# Reading a Nanobody Interface with Bleomycin Resistance Protein

Our target was the bleomycin resistance protein from Pseudomonadota.

Target sequence: MEWAALVPELICSDLAESVCFYRDVLGFRIRFERPEDGFAYLEIGRAQLMLEQYSRDAWLIGLLERPFGRGINLQIEVDSLDPILDRIRNAGVALFVEPRTSWYRQDDIEHGQIEMLVQDPDGYLLRLVEILPERPVSG

Starting nanobody, numbered sequentially along its chain: QLQLVESGGGLVQAGGSMRLSCAASGSIIGYVMGWHRQAPGKQRELVAAIMNRRTNYDDSVKGRFTISRDNTKNTVYLQMNSLKVEDTAVYYCARTRFHGKIGISYWGQGTQVTVSS

Predicted starting complex, target first:
Amino acid sequence: MEWAALVPELICSDLAESVCFYRDVLGFRIRFERPEDGFAYLEIGRAQLMLEQYSRDAWLIGLLERPFGRGINLQIEVDSLDPILDRIRNAGVALFVEPRTSWYRQDDIEHGQIEMLVQDPDGYLLRLVEILPERPVSG
Amino acid sequence: QLQLVESGGGLVQAGGSMRLSCAASGSIIGYVMGWHRQAPGKQRELVAAIMNRRTNYDDSVKGRFTISRDNTKNTVYLQMNSLKVEDTAVYYCARTRFHGKIGISYWGQGTQVTVSS
């Protein structure tokens, strides 16, 4: 099992709540956890992230106020957005940005993706992406 | 390193059918797989692409060609029906990683398809 070379660690106000959101709504798997130490390691596809319960000993460079993670969004590639979107809506979670398709021209083809943005329970902004097959540029 | 080997090309009469195969020496899971073709004197052009459950086709082949994949065999197929003389080309398999705004492709050597009237 490969470890990613870059793994974000998100400080959570309530680790159990965050783990439930990532696992049950977004479809992450728990690779490893130490709940007694306030830690969980999660993955979906090849994406990996860590959740850590807030404590005074956390590595913080300033006051931590909601929404957390201001100025960053995490792009997470998934196989399909549809089942995640269904769970988000069934959970009553609002999307920050509704699903939209973007196409990027490269030579005579276009590369595409569908993306949607959602905030986790602390406000960390997640950019969920489904890669599309290329298409020819029309005429 | 990665090898993409196309097979199944040859001579076929107009109106006929042909199936191309592309065997990869490594995993195709998580990649966009595609078929491109290059006719004599023309630029290489995308024919069909597949990513997970989604497909796209050039308008000239829609309804006639079908791209599919077998992840357990690391193989991609192009079923070509109702072939026309203008489908004559060298057909290339490609494995593409698209991230951000950049696609990076690895190409096979190609297989010739010739459609005679």
């Amino acid at each position: 099992m490969e470890w990613a070379a870059l793994v974000p660690e998100l400080i959570c106000s309530d680790l159990a709540e965050s783990v439930c959101f990532y696992r049950d709504v977004l479809g992450f798997r728990i690779r490893f956890e130490r709940p007694e130490d306030g830690f969980a390691y999660l993955e979906i596809g090849r994406a990996q992230l860590m959740l850590e319960q807030y404590s005074r000993d956390a590595w913080l460079i300033g006051l931590l106020e909601r929404p957390f993670g201001r100025g960053i969004n995490l792009q997470i590639e998934v196989d399909s957005l549809d089942p995640i979107l269904d769970r988000i809506r069934n959970a009553g979670v609002a999307l920050f940005v509704e699903p939209r398709t973007s196409w990027y021209r490269q030579d005579d083809i276009e590369h595409g993706q569908i993306e949607m943005l959602v905030q986790d329970p602390d406000g960390y902004l997640l950019r969920l992406v489904e890669i599309l097959p290329e298409r020819p540029v029309s005429g | 390193q990665l090898q993409l080997v196309e097979s199944g090309g040859g001579l076929v009469q107009a109106g006929g059918s042909m199936r191309l195969s592309c065997a990869a020496s490594g995993s195709i899971i998580g990649y966009v797989m595609g078929w491109h073709r290059q006719a004599p004197g023309k630029q290489r052009e995308l024919v069909a692409a597949i990513m997970n459950r989604r497909t796209n086709y050039d308008d000239s082949v829609k309804g006639r060609f079908t791209i599919s994949r077998d992840n357990t065999k690391n193989t991609v197929y192009l079923q070509m029906n109702s072939l026309k003389v203008e489908d004559t080309a060298v057909y290339y398999c490609a494995r593409t990683r698209f991230h951000g705004k950049i696609g990076i492709s690895y190409w096979g050597q190609g297989t010739q398809v010739t459609v005679s009237s």

The structures here were computed rather than measured, so take every effect on binding as a prediction.

## 1. G103→V

We began with G103→V in the binder's CDR3, and predicted binding improved. Glycine had offered only a backbone hydrogen bond to target Q106. Valine instead set its branched side chain against target Y104, Q106 and H111, and covering that partly aromatic patch probably outweighed the packing lost at binder N56 and D58. The edit was kept.

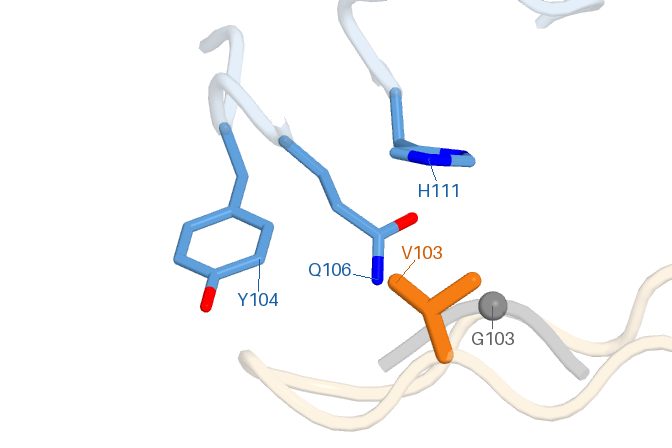
G103→V, with the old residue in gray, the new in orange, and target Y104, Q106 and H111 in blue. Only one of the repeated predictions is pictured each time, with dashes for its possible hydrogen bonds; the text goes by what most predictions agree on, which may be fewer bonds.

## 2. F98→V/K101→Y

The variant F98→V/K101→Y ranked worse than the best design so far. The binder's F98 ring had spanned target Y104, H111, G112 and I131, whereas valine reached only I131. Position 101 still met target Y104, but binder V32 and T96 lost hold of target E134. Losing the ring was the likelier cause, though the edits were not separated.

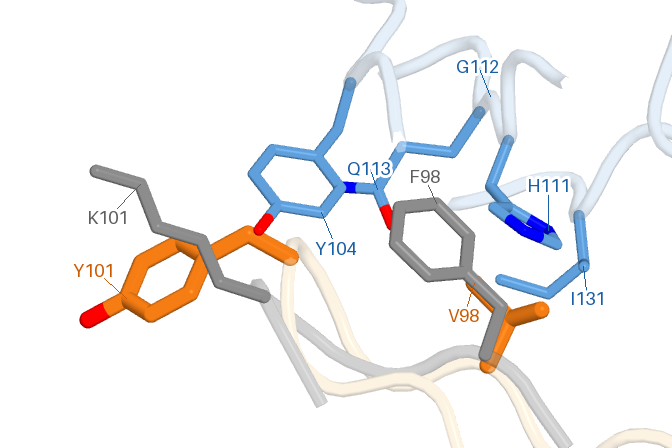
F98→V/K101→Y beside target Y104, H111, G112 and I131.

## 3. N56→H/V103→M

With N56→H/V103→M, predicted binding was greatly reduced. Binder N56 had hydrogen-bonded to the backbone of target P133 and E134, while V103 covered the patch around target Q106. Both replacements were bulkier and might have crowded these sites, but the variant could not be placed reliably enough to tell.

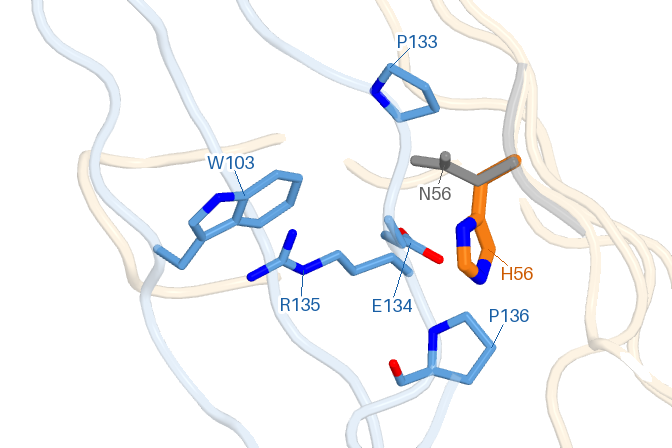
N56→H, laid onto the earlier design's pose, near target P133, E134, R135 and P136.

## 4. V32→L/F98→H

Next came V32→L/F98→H, a far poorer predicted binder. Its position on the target was uncertain, so consider the old contacts. Leucine added bulk where binder V32 had rested against target P133 and E134, and histidine put a smaller, more polar ring where F98 had met target Y104 and I131. Either could have hurt.

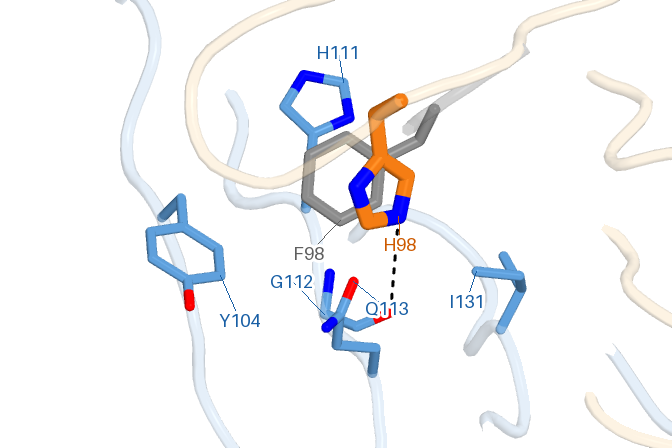
F98→H among target Y104, H111, G112 and I131.

## 5. H99→P/V103→P

The pair H99→P/V103→P was inferior by the score. Binder H99 had only grazed target Q75, and proline there made no lasting contact. At 103, proline kept target H111 but gave up Y104 and Q106. Binder K101 gained a hydrogen bond to target Y104, apparently too little to offset the lost packing or a more constrained loop.

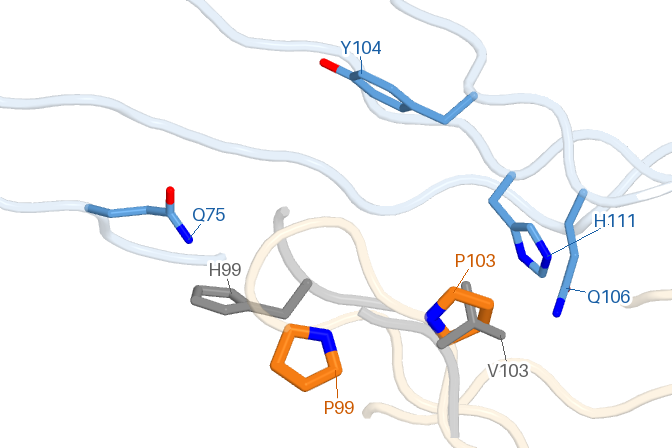
H99→P/V103→P with target Q75, Y104, Q106 and H111.

## 6. V32→L/T96→V

V32→L/T96→V ranked far lower, and no dependable complex emerged. Valine resembles threonine in shape but lacks the hydroxyl that presumably let binder T96 hydrogen-bond to target E134. Notice, too, that leucine at binder position 32 again accompanied a large drop, suggesting limited room beside target P133 and E134.

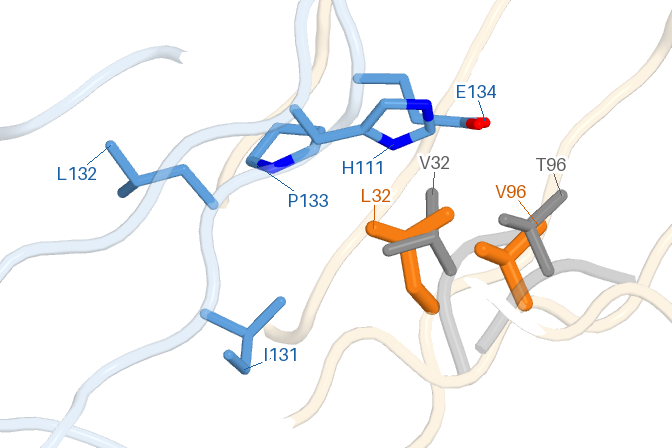
V32→L/T96→V near target H111, P133 and E134.

## 7. R54→K/K101→G

R54→K/K101→G gave a better predicted binder. Lysine preserved the salt bridge to target E130 and the contact with P133, while letting go of L132. Glycine at 101 only brushed target Y104, and binder N56 gained packing against target E134. These contacts did not clearly explain the gain or say which edit earned it. Both were carried forward.

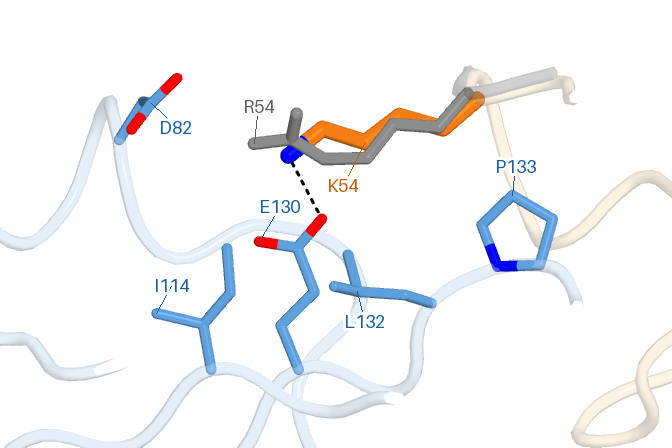
R54→K beside target E130, L132 and P133.

## 8. K54→N/V103→P

Against the new best design so far, K54→N/V103→P was far inferior by the score. Neutral asparagine could not replace the binder's salt bridge to target E130, and proline at 103 had earlier covered less of the target than valine. Both losses were plausible, but there was no trustworthy placement to confirm them.

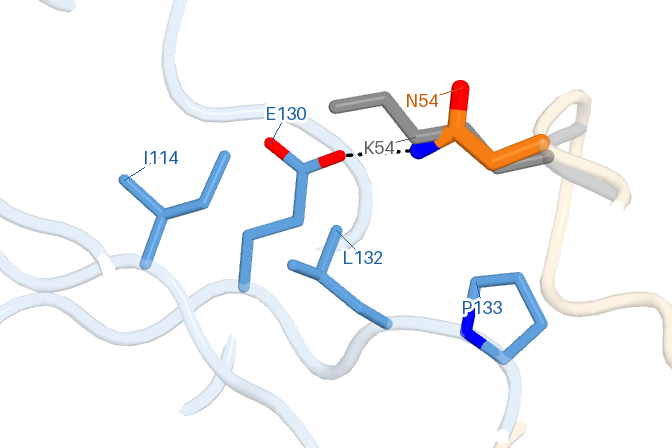
K54→N near target I114, E130 and P133.

## 9. I50→P/N52→I

In CDR2, I50→P/N52→I sharply reduced predicted binding and left the binding geometry unresolved. Binder N52 had lain against target D79 and hydrogen-bonded to its backbone, a bond isoleucine's side chain cannot make. Binder I50 had hardly reached target P133, so any harm from proline may have come through the nanobody's own backbone.

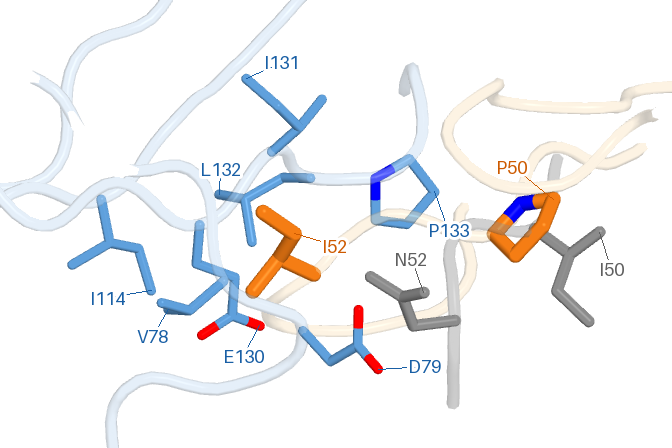
I50→P/N52→I, laid onto the earlier design's pose, with target V78, D79 and P133.

## 10. T96→R/V103→G

The variant T96→R/V103→G ranked lower. Arginine turned the hydrogen bond with target E134 into a salt bridge, which sounds attractive. But glycine lost target Y104 and only skimmed Q106 and H111, while binder F98 slipped off target G112. The new charge pair apparently could not compensate for the missing valine.

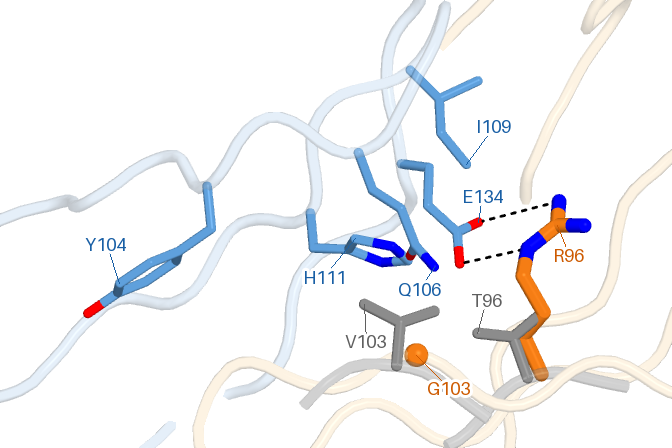
T96→R/V103→G with target Y104, Q106, H111 and E134.

## 11. V32→S/I104→E

V32→S/I104→E was superior by the score. At binder position 32, nonpolar contact with target P133 and E134 gave way to a hydrogen bond to E134, whose carboxylate is a natural partner for a small hydroxyl. Binder A49, N56 and T96 each shed some packing. Binder position 104 had no persistent target contact before or after, so serine offered the more visible explanation, without being isolated. Both edits stayed.

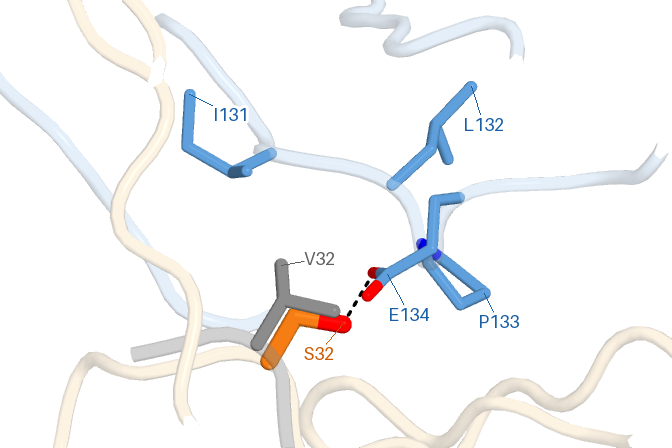
V32→S beside target L132, P133 and E134.

## 12. M51→A/V103→G

M51→A/V103→G made a poorer predicted binder than the updated best design so far. Alanine still touched target L132 and P133 but fell short of I131. Glycine traded valine's packing for its old backbone hydrogen bond to target Q106. Several CDR2 neighbors gained contacts, seemingly too little to repay the removal of hydrophobic bulk.

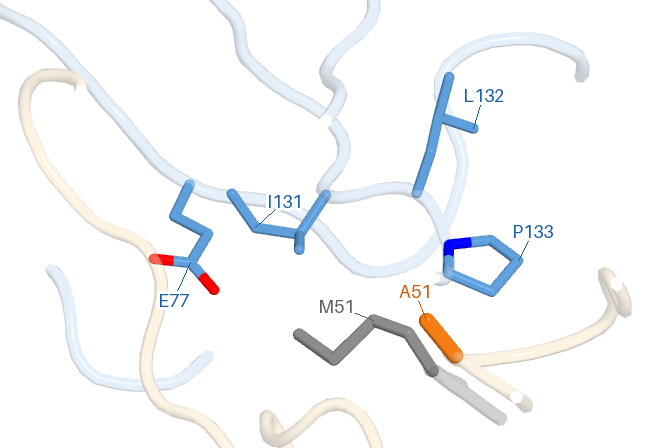
M51→A near target I131, L132 and P133.

## 13. T96→E

On its own, T96→E ranked worse. By now, binder T96 made only glancing contact with target H111 and E134. Glutamate gained a hydrogen bond to H111 but pressed its negative charge close to E134. Repulsion probably cost more than the bond returned, a reason to check the neighbors of any new charge.

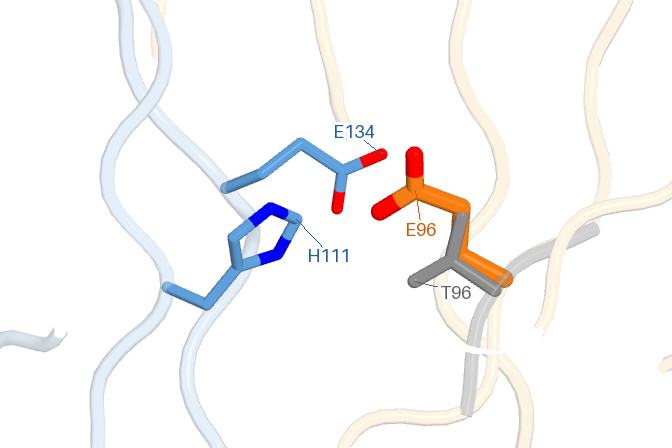
T96→E with target H111 and E134.

## 14. N56→H/V103→Y

Predicted binding was much reduced by N56→H/V103→Y. Histidine lay against target R135 and P136 but lost asparagine's hydrogen bonds to the backbone of P133 and E134. Tyrosine, despite its size, met target Q106 and H111 without Y104, and binder L46 lost target I109 and P136. Both variants carrying H56 thus fell far, hinting that those hydrogen bonds mattered, though both also replaced V103.

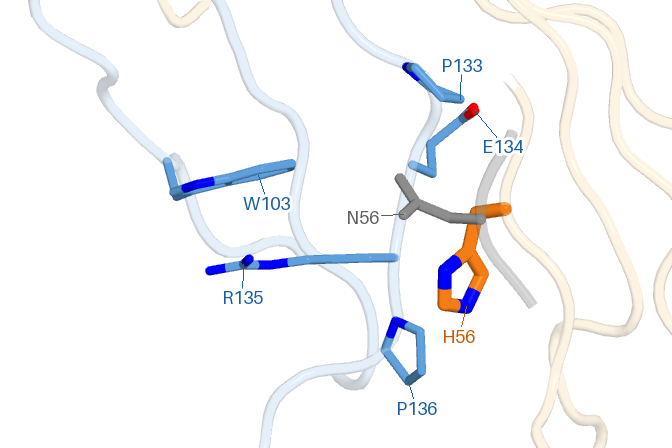
N56→H alongside target P133, E134, R135 and P136.

## 15. S32→E/V103→L

S32→E/V103→L ranked far worse, with no reliable arrangement on the target. Binder S32 had hydrogen-bonded to target E134, and a longer, negatively charged side chain would be expected to repel that partner. Leucine may also have fitted poorly in valine's place beside target Y104, Q106 and H111.

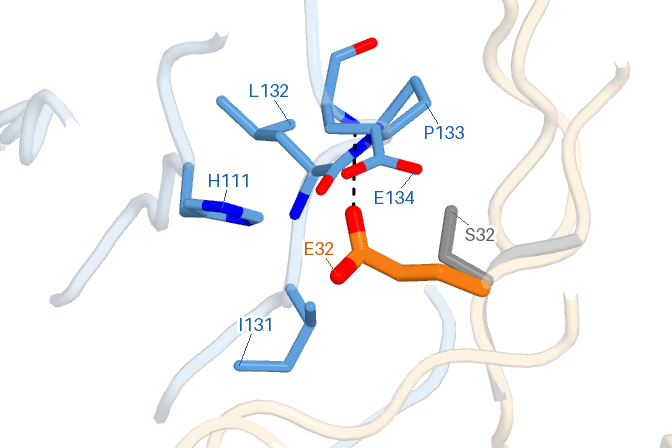
S32→E near target H111, P133 and E134.

## 16. I50→Y/T96→Q

The combination I50→Y/T96→Q proved inferior by the score. Both positions stayed at the fringe, 50 near target P133 and 96 near target H111 and E134. Binder N52, however, switched its hydrogen bond from the backbone of target D79 to that of I131. CDR2 may have shifted, but the contacts left the cause unclear.

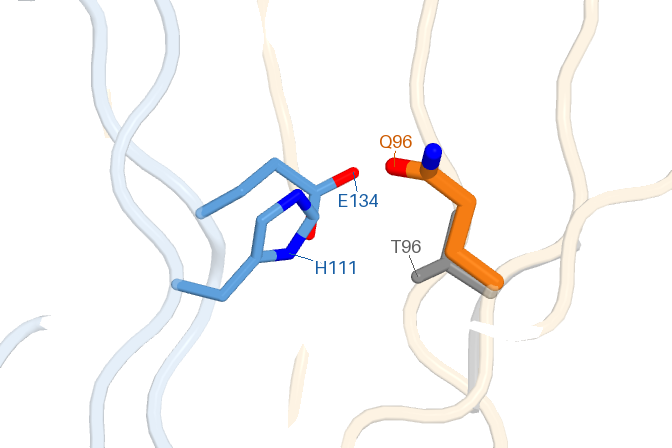
T96→Q beside target H111 and E134.

## 17. M51→T

The single edit M51→T reduced predicted binding. Like alanine before it, threonine retained target L132 and P133 but missed I131. Binder N52 also lost its hydrogen bond to target D79, although binder A49 and K54 gained packing. Methionine's long, flexible, nonpolar side chain seemed better suited to spanning this hydrophobic stretch.

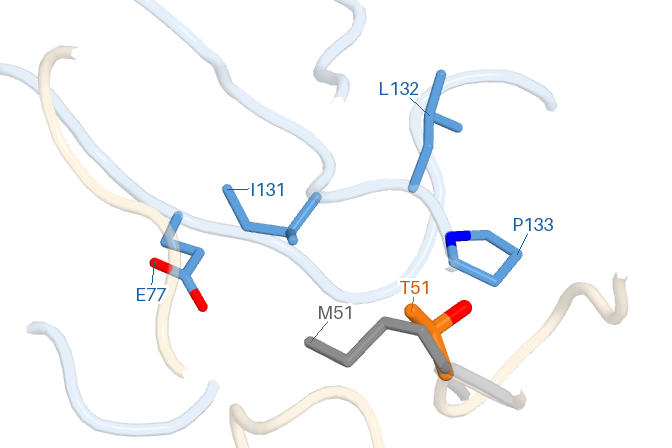
M51→T with target I131, L132 and P133.

## 18. G30→L/D58→T

With G30→L/D58→T, predicted binding was essentially unchanged. Leucine settled against target R46, which glycine had scarcely reached, and binder position 58 remained in faint contact with target P136. Extra contact at the edge brought no evident benefit, and neither edit was kept.

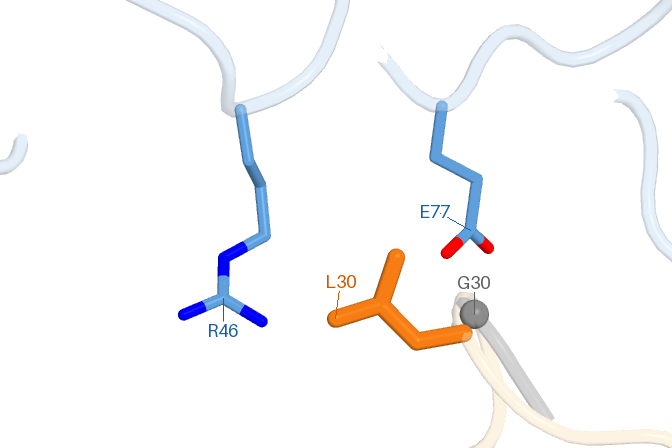
G30→L near target R46 and E77.

## What this target wants from a binder

The best design overall carried V32→S/R54→K/K101→G/G103→V/I104→E. It ranked far higher than the start, and its interface was predicted with confidence.

Final sequence: QLQLVESGGGLVQAGGSMRLSCAASGSIIGYSMGWHRQAPGKQRELVAAIMNRKTNYDDSVKGRFTISRDNTKNTVYLQMNSLKVEDTAVYYCARTRFHGGIVESYWGQGTQVTVSS

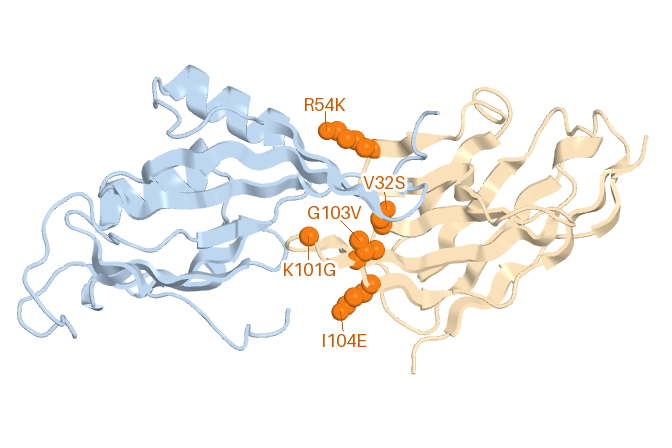
The whole final complex, with the target in pale blue, the binder in pale orange, and side chains that differ from the start as orange spheres.

So what should we take away? In CDR3, the predictions favored a compact, branched V103 against target Y104, Q106 and H111, with an aromatic F98 reaching across to target I131. Along target residues 130 to 136, they favored a positive charge at binder 54 for E130, a long nonpolar M51 over I131 through P133, an N56 amide for the backbone, and a small polar S32 for E134. Binder N52 held the backbone of target D79. The binder's L46 and A49 added packing and its R97 paired with target E77, though these three were never varied.

The predictions disfavored acidic side chains near target E134, shorter ones at binder 51 or 98, bulkier ones at 32, 56 or 103, and the prolines tried in the binding loops. Most of those lessons came from paired edits. The firmest came from single ones: valine over glycine at 103, methionine over threonine at 51, and threonine over glutamate at 96.